Mutating a nanobody against an HMA domain-containing protein

The target is an HMA domain-containing protein from Actinomycetes: MAEQTFSVDGLRCAGCVETVTNALTALQRVNSVAVDLDADGPSTVRISADVELTREQVQAALSGSGDFSVVGQG

The starting nanobody, numbered sequentially rather than by an antibody scheme, is: QVQLVESGGGLVQAGGSLRLSCAASGLTFSTYYTGWFRQAPGKEREFVAAIISEKAMLYADSVKGRFTISRDNSKNTQYLQMNSLKPEDTAVYYCAATKDLGNFLSAEELYWGQGTQVTVSS

Every structure and outcome here is a computed prediction, and none has been tested by experiment.

What happens if the nanobody takes Lys55Asn, Tyr59Glu and Leu105Met? In its CDR2, Lys55 rests against the target's Thr25 and Asn31, and Tyr59 against Ala34, while Leu105 in CDR3 touches Ala14. This candidate is expected to reduce affinity sharply. No reliable binding pose emerges, so the loss cannot be traced to any one contact.

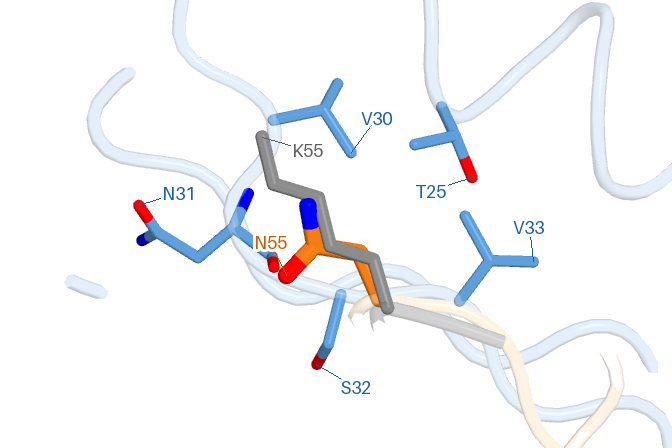
Lys55Asn is shown near target Thr25 and Asn31, with the old side chain gray, the new one orange and target residues blue. Throughout, dashed lines are the polar contacts of just the one model drawn; the description keeps to bonds found in a majority of the models.

How about Ile52Val, Leu58Asn and Tyr59Phe? Ile52 only grazes the target, Leu58 sits against its Val17, Val35 and Leu37, and Tyr59 makes backbone hydrogen bonds to the latter two. Predicted affinity falls far below that of the start, and the complex is uncertain. A polar asparagine facing three hydrophobic side chains is a plausible cause.

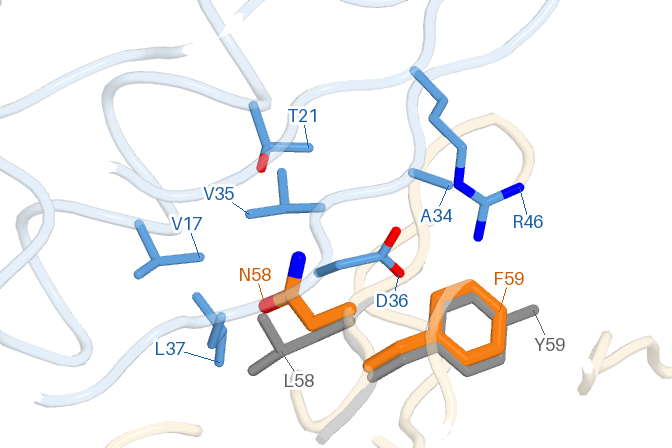
Tyr59Phe and Leu58Asn appear with target Val17, Ala34, Val35 and Leu37.

What would Lys55Val, Tyr59Trp, Leu101Asn and Gly102Val do? The first two positions pair their backbones with the target's Val33, Val35 and Leu37, Leu101 touches its Ala14, and Gly102 just reaches that alanine. A large loss of affinity is expected. With four mutations and no dependable pose, the cause stays open.

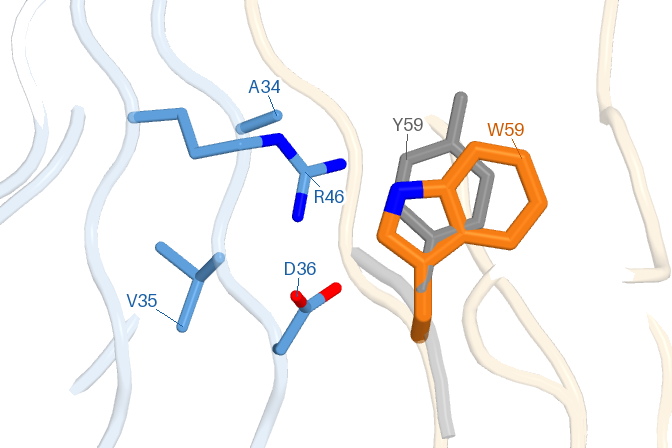
Tyr59Trp is drawn beside target Ala34, Val35, Asp36 and Arg46.

Suppose CDR2 takes Ile52Tyr, Lys55Ile and Met57Phe: what follows? Ile52 skims the target's helix, while the backbones of Lys55 and Met57 both bond to its strand at Val33. These mutations are expected to reduce affinity greatly, leaving no clear pose. Two new aromatic rings may be hard to fit here.

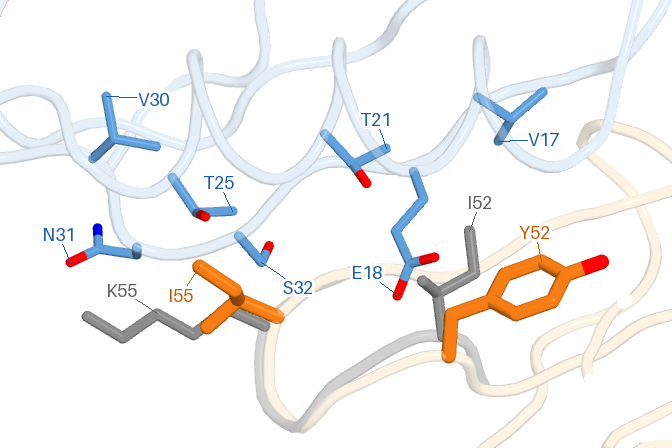
Lys55Ile and Ile52Tyr are laid onto the earlier design's pose near target Glu18, Thr21 and Thr25.

How do Ala56Val, Tyr59Trp, Leu101Asp and Leu105Ile fare? Ala56 lies against the target's Thr21, Tyr59 against Ala34, and both leucines against Ala14. The prediction is much weaker binding, without a settled pose. Valine may crowd the helix, and aspartate may be repelled by the target's nearby Glu18.

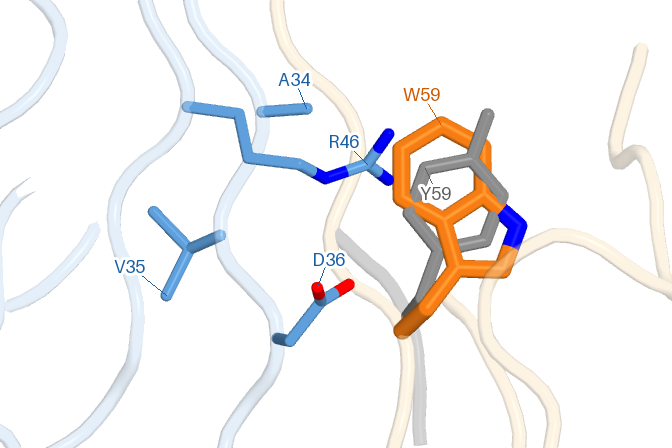
Tyr59Trp is shown with target Ala34, Asp36 and Arg46.

What of Tyr33Pro, Lys55Leu and Tyr59Lys? Tyr33, in CDR1, leans on the target's Glu18 and hydrogen-bonds to it, while the other two lie along the target's strand. Affinity is expected to drop steeply, so the start remains the best design so far. The pose is unresolved, but proline has no hydroxyl with which to replace the tyrosine's bond.

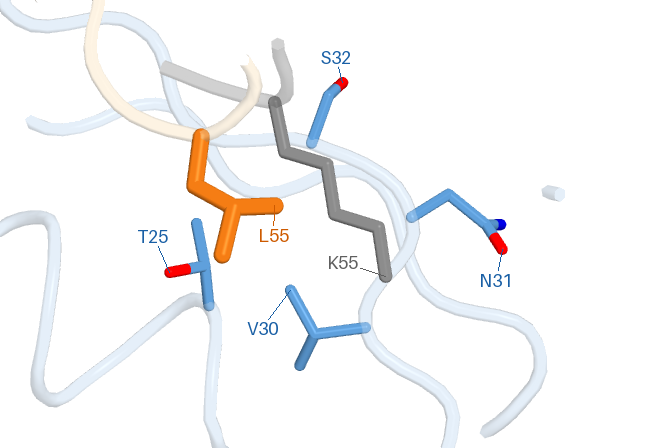
Lys55Leu is placed on the earlier design's pose beside target Thr25 and Asn31.

Which way do Lys55Arg, Met57Leu and Gly102Glu move things? Lys55 touches the target's Thr25 and Asn31, Met57 bonds by its backbone to Val33 and Val35, and Gly102 hardly meets Ala14. This candidate is expected to enhance affinity, and it becomes the best design so far.

The binder's Arg55 now hydrogen-bonds to the backbone of target Thr25 and Val30 and lies against Thr25 and Ser32. Leu57 keeps the strand pairing and adds contact with target Ala34, Glu102 reaches target Ala14, and the framework's Lys64 gains a hydrogen bond to target Thr44. Arginine's several hydrogen-bond donors suit exposed backbone carbonyls, which probably helps, though the credit belongs to the three mutations together.

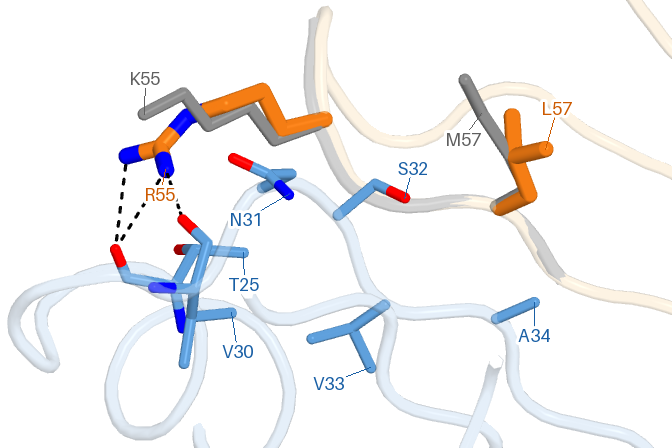
Lys55Arg and Met57Leu appear with target Thr25, Val30, Ser32 and Ala34.

From this new base, what do Tyr33Gly, Leu58Arg, Leu101Glu and Glu102Lys bring? Tyr33 holds the target's Glu18, Leu58 covers Val17 and Val35, Leu101 touches Ala14 and Glu18, and Glu102 touches Ala14. They are expected to reduce affinity severely, and no trustworthy complex results. Likely liabilities are a charge on the hydrophobic patch, an acid beside Glu18 and the missing tyrosine ring.

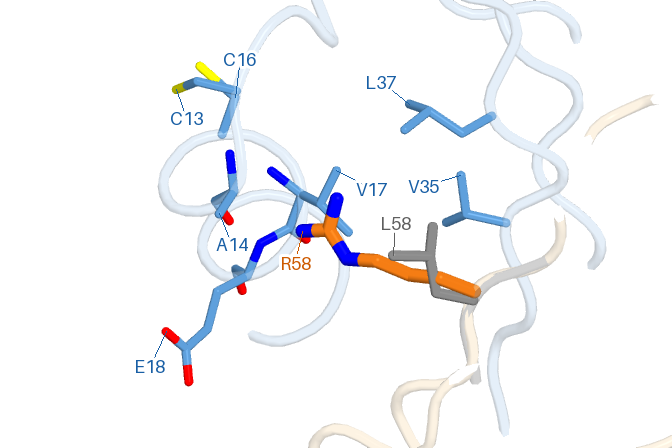
Leu58Arg is overlaid on the earlier design's pose among target Val17, Val35 and Leu37.

What if three neighbours change together, as Arg55Tyr, Ala56Arg and Leu57Lys? Arg55 bonds to the target's backbone, Ala56 meets its Thr21, and Leu57 its Ala34. Modelled affinity is far lower, with the binder's placement in doubt. Tyrosine probably cannot reproduce arginine's bonds, and an alanine's space may not hold an arginine.

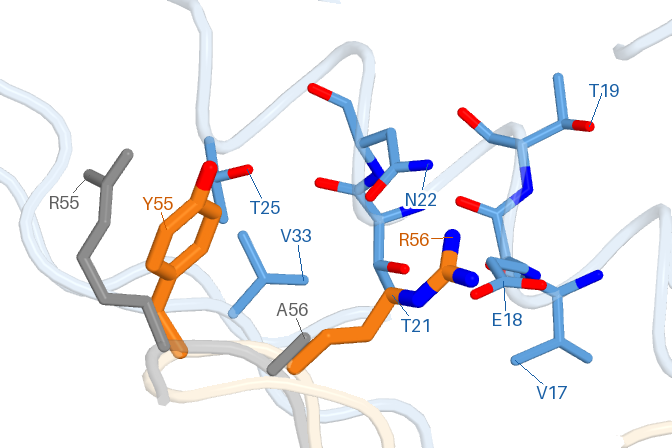
Arg55Tyr and Ala56Arg are laid onto the earlier design's pose near target Thr21 and Thr25.

Where do Ile52Leu, Leu57Ile, Glu102Gly and Glu109Asp lead? Ile52 brushes the target's helix, Leu57 and Glu102 touch its Ala34 and Ala14 respectively, and Glu109 has no lasting contact. The candidate is expected to reduce affinity markedly. Three of the four mutations are chemically mild, and without a credible pose the contacts offer no explanation.

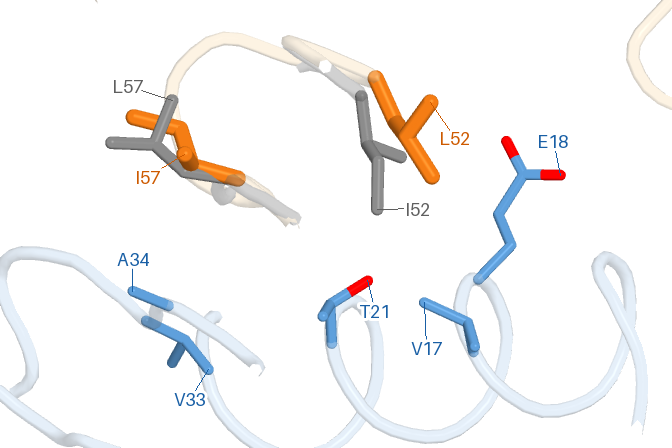
Leu57Ile and Ile52Leu are set on the earlier design's pose with target Val17, Thr21 and Ala34.

What comes of Thr98His, Asp100Ser and Phe104Leu? All three sit in CDR3, and none of the old residues touches the target consistently. Together they are expected to enhance affinity, and they are carried forward. The new residues make no stable contact either, and the binder's Glu102 loses its hold on target Ala14, so contacts do not account for the gain. A change in the loop's shape or charge is one possibility.

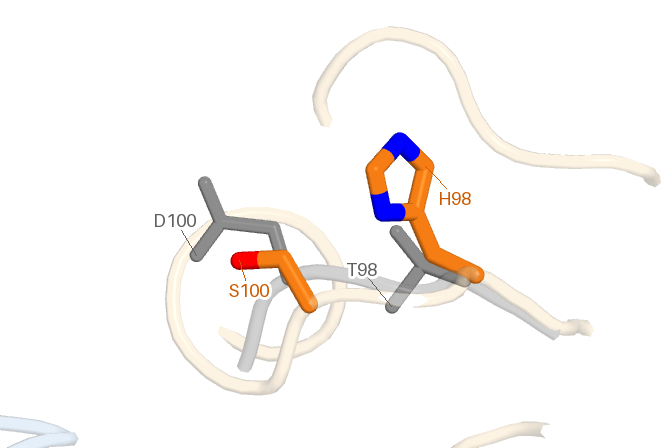
Thr98His and Asp100Ser are shown with no target residue close enough to draw.

How does this design respond to Ile52Leu, Leu58Asn, Tyr59Asp and Leu105Glu? Ile52 skirts the target's helix, Leu58 covers its hydrophobic patch, Tyr59 lies over Ala34 and Asp36, and Leu105 meets Ala14. A steep fall in affinity is predicted, with no convincing pose. Asparagine again takes hydrophobic surface away from position 58, and the binder's Asp59 could repel the target's Asp36.

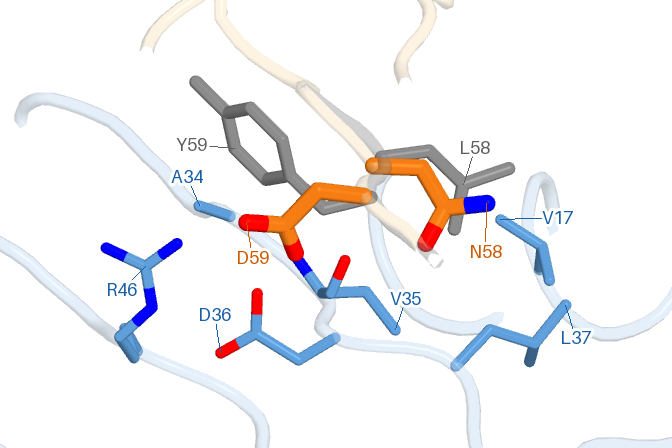
Leu58Asn and Tyr59Asp are overlaid on the earlier design's pose near target Val35, Asp36 and Leu37.

And if Ile52Leu and Leu57Ile come with Glu108Arg? Ile52 lightly meets the target's Val17, Glu18 and Thr21, Leu57 rests on Ala34, and Glu108 has no regular partner on the target. This combination is expected to reduce affinity. Leu52 settles against target Thr21, but Ile57 loses Ala34 while keeping its backbone bonds, and the binder's Tyr33 no longer presses on Glu18. Branching close to the backbone may suit position 57 less well than leucine's shape does.

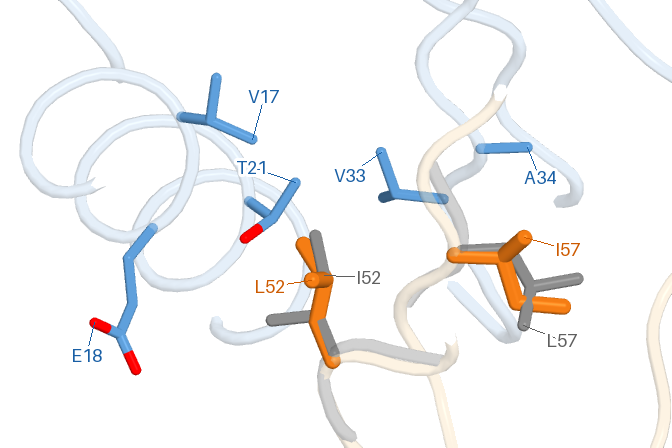
Leu57Ile and Ile52Leu appear beside target Glu18, Thr21 and Ala34.

What should we expect from Tyr33Ile, Arg55Tyr and Leu58Val? Tyr33 bonds to the target's Glu18, Arg55 to the backbone of Thr25 and Val30, and Leu58 contacts Val17, Val35 and Leu37. Computed affinity drops a long way. Val58 still reaches all three partners, but Ile33 scarcely meets Glu18, and Tyr55 keeps only its backbone bond to target Val33. The lost side-chain hydrogen bonds and packing at positions 33 and 55 are the likeliest reason.

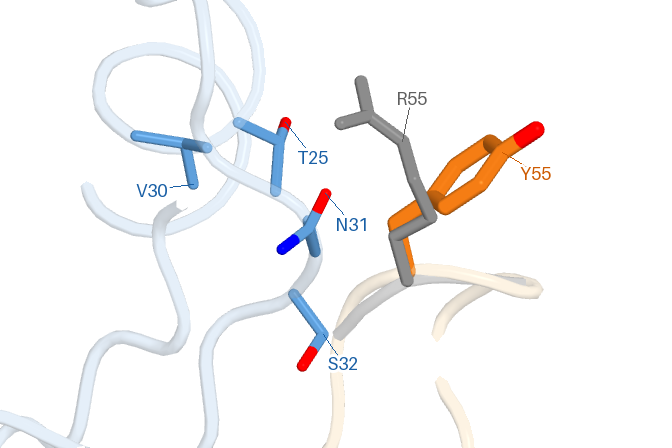
Arg55Tyr is drawn with target Thr25, Val30, Asn31 and Ser32.

What is the effect of Ile52Leu, Asn103Arg, Ala107Gln and Leu110Ala? Ile52 has only glancing contact with the target's helix, and the three CDR3 residues have none that persists. Affinity is expected to be enhanced, and all four mutations join the best design so far. Leu52 merely brushes target Val17 and Thr21, and the others still make no steady contact, so the interface does not explain the result. Since Ile52Leu also appears in three losing candidates, the CDR3 changes may matter more.

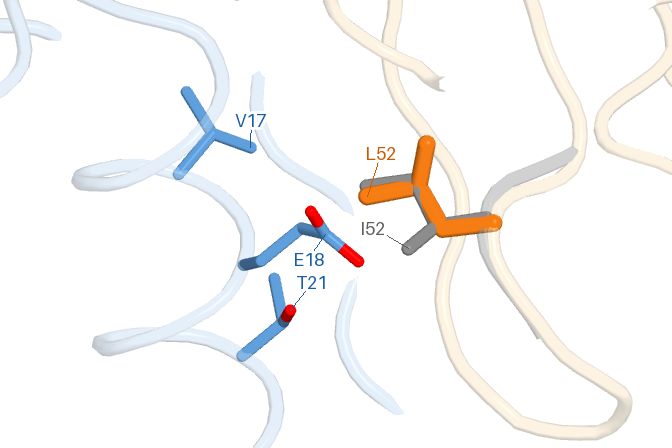
Ile52Leu is shown next to target Val17, Glu18 and Thr21.

How would Tyr33Asn, Leu101Arg and Leu105Gln compare? The old residues together cover Ala14 and Glu18 on the target's helix. The mutations are expected to reduce affinity heavily, and the binder finds no well-defined position. Although arginine could in principle pair with Glu18, this stretch of helix seems to prefer aromatic and aliphatic partners.

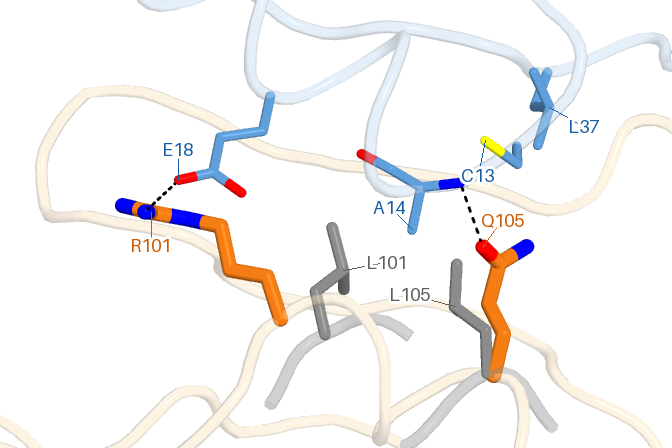
Leu101Arg and Leu105Gln appear with target Cys13, Ala14, Glu18 and Leu37.

What about Leu52Glu, Leu57Ala, Leu101Ile and Leu105Ile? Leu52 grazes the target's Val17 and Thr21, Leu57 touches Ala34, and both CDR3 leucines touch Ala14, with Leu101 also on Glu18. Much lower affinity is expected. Glu52 gains hydrogen bonds to target Thr21 and the Glu18 backbone, but brings its charge close to that of Glu18. Ala57 loses Ala34 and Ile101 nearly leaves the helix, while the binder's Tyr33 loses its packing and Lys64 its bond to target Thr44. The new bonds apparently cannot pay for the repulsion and lost contacts.

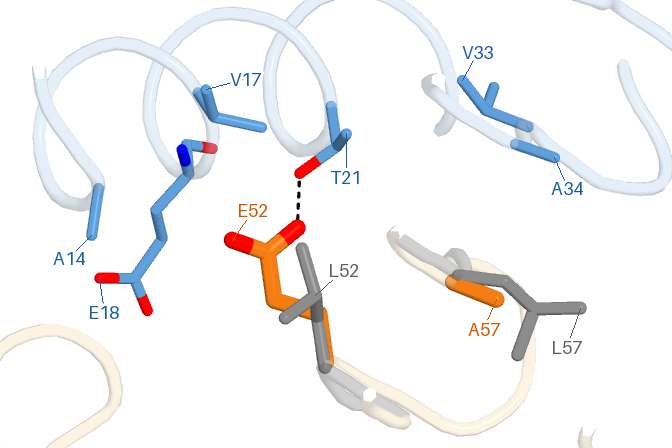
Leu57Ala and Leu52Glu are drawn near target Glu18, Thr21 and Ala34.

What do Leu52Met, Leu57Asp, Tyr59Phe and Leu105Ala produce? Leu52 skims the target's helix, Leu57 and Tyr59 share its Ala34, Tyr59 also covers Asp36, and Leu105 meets Ala14. The candidate is expected to reduce affinity. Met52 gains contact with target Val17 and Glu18, and the strand pairing survives. However, Asp57 gives up Ala34, Phe59 gives up Asp36, Ala105 hardly reaches Ala14, and the binder's Lys64 loses its bond to Thr44. These losses probably outweigh the gain.

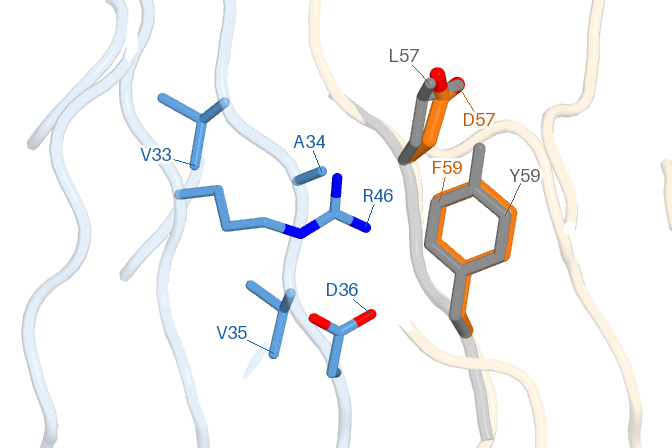
Tyr59Phe and Leu57Asp are shown along target Val33, Ala34, Val35 and Asp36.

What follows from Tyr33Lys, Leu57Phe, Leu58Lys and Tyr59Pro? Tyr33 bonds to the target's Glu18, Leu58 sits on Val17 and Val35, and Leu57 and Tyr59 pair with the target's strand. Predicted affinity is greatly reduced, and no pose can be trusted. Proline lacks the backbone NH used in strand pairing, and Lys58 would put a charge on the hydrophobic patch, so either could contribute.

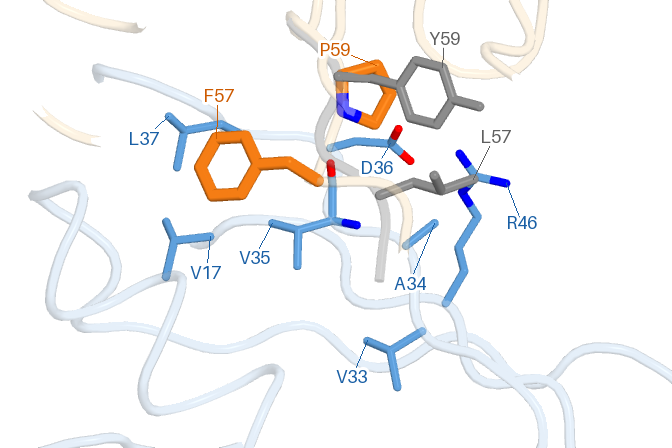
Tyr59Pro and Leu57Phe are laid onto the earlier design's pose along target Val33 to Leu37.

The best design overall therefore carries Lys55Arg, Met57Leu and Gly102Glu, then Thr98His, Asp100Ser and Phe104Leu, and then Ile52Leu, Asn103Arg, Ala107Gln and Leu110Ala. Its interface is modelled with confidence, and these mutations are expected to enhance affinity greatly over the start.

Its sequence is: QVQLVESGGGLVQAGGSLRLSCAASGLTFSTYYTGWFRQAPGKEREFVAAILSERALLYADSVKGRFTISRDNSKNTQYLQMNSLKPEDTAVYYCAAHKSLERLLSQEEAYWGQGTQVTVSS

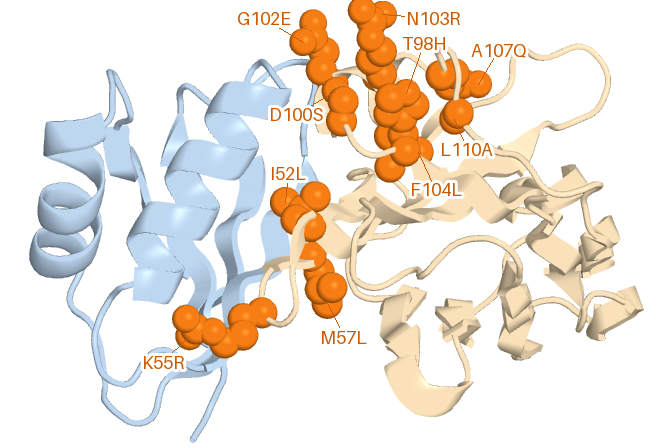
The whole final complex shows the target in pale blue and the binder in pale orange, with side chains that differ from the start as orange spheres.

So what does this target want from a binder? The predictions favor a CDR2 that runs alongside the target's strand, with the backbone of binder positions 55, 57 and 59, and of framework Asp61, bonded to target Val33, Val35 and Leu37. On that frame they favor arginine at 55 to reach the target's backbone, a small alanine at 56 against Thr21, leucine at 57 over Ala34, leucine at 58 on Val17 and Val35, and tyrosine at 59 over Ala34 and Asp36. The binder's Tyr33 holds target Glu18, its Leu101 and Leu105 cover Ala14, and its Lys64 bonds to Thr44.

The predictions disfavor polar or charged residues at binder positions 58, 101 and 105, acids close to target Glu18 or Asp36, proline in the paired strand, and replacement of Tyr33 or Tyr59. Because every candidate changes several residues, these preferences are inferences. They point toward keeping the main contacts intact and exploring the CDR3 positions that lack steady contact with the target, where some combinations raise predicted affinity.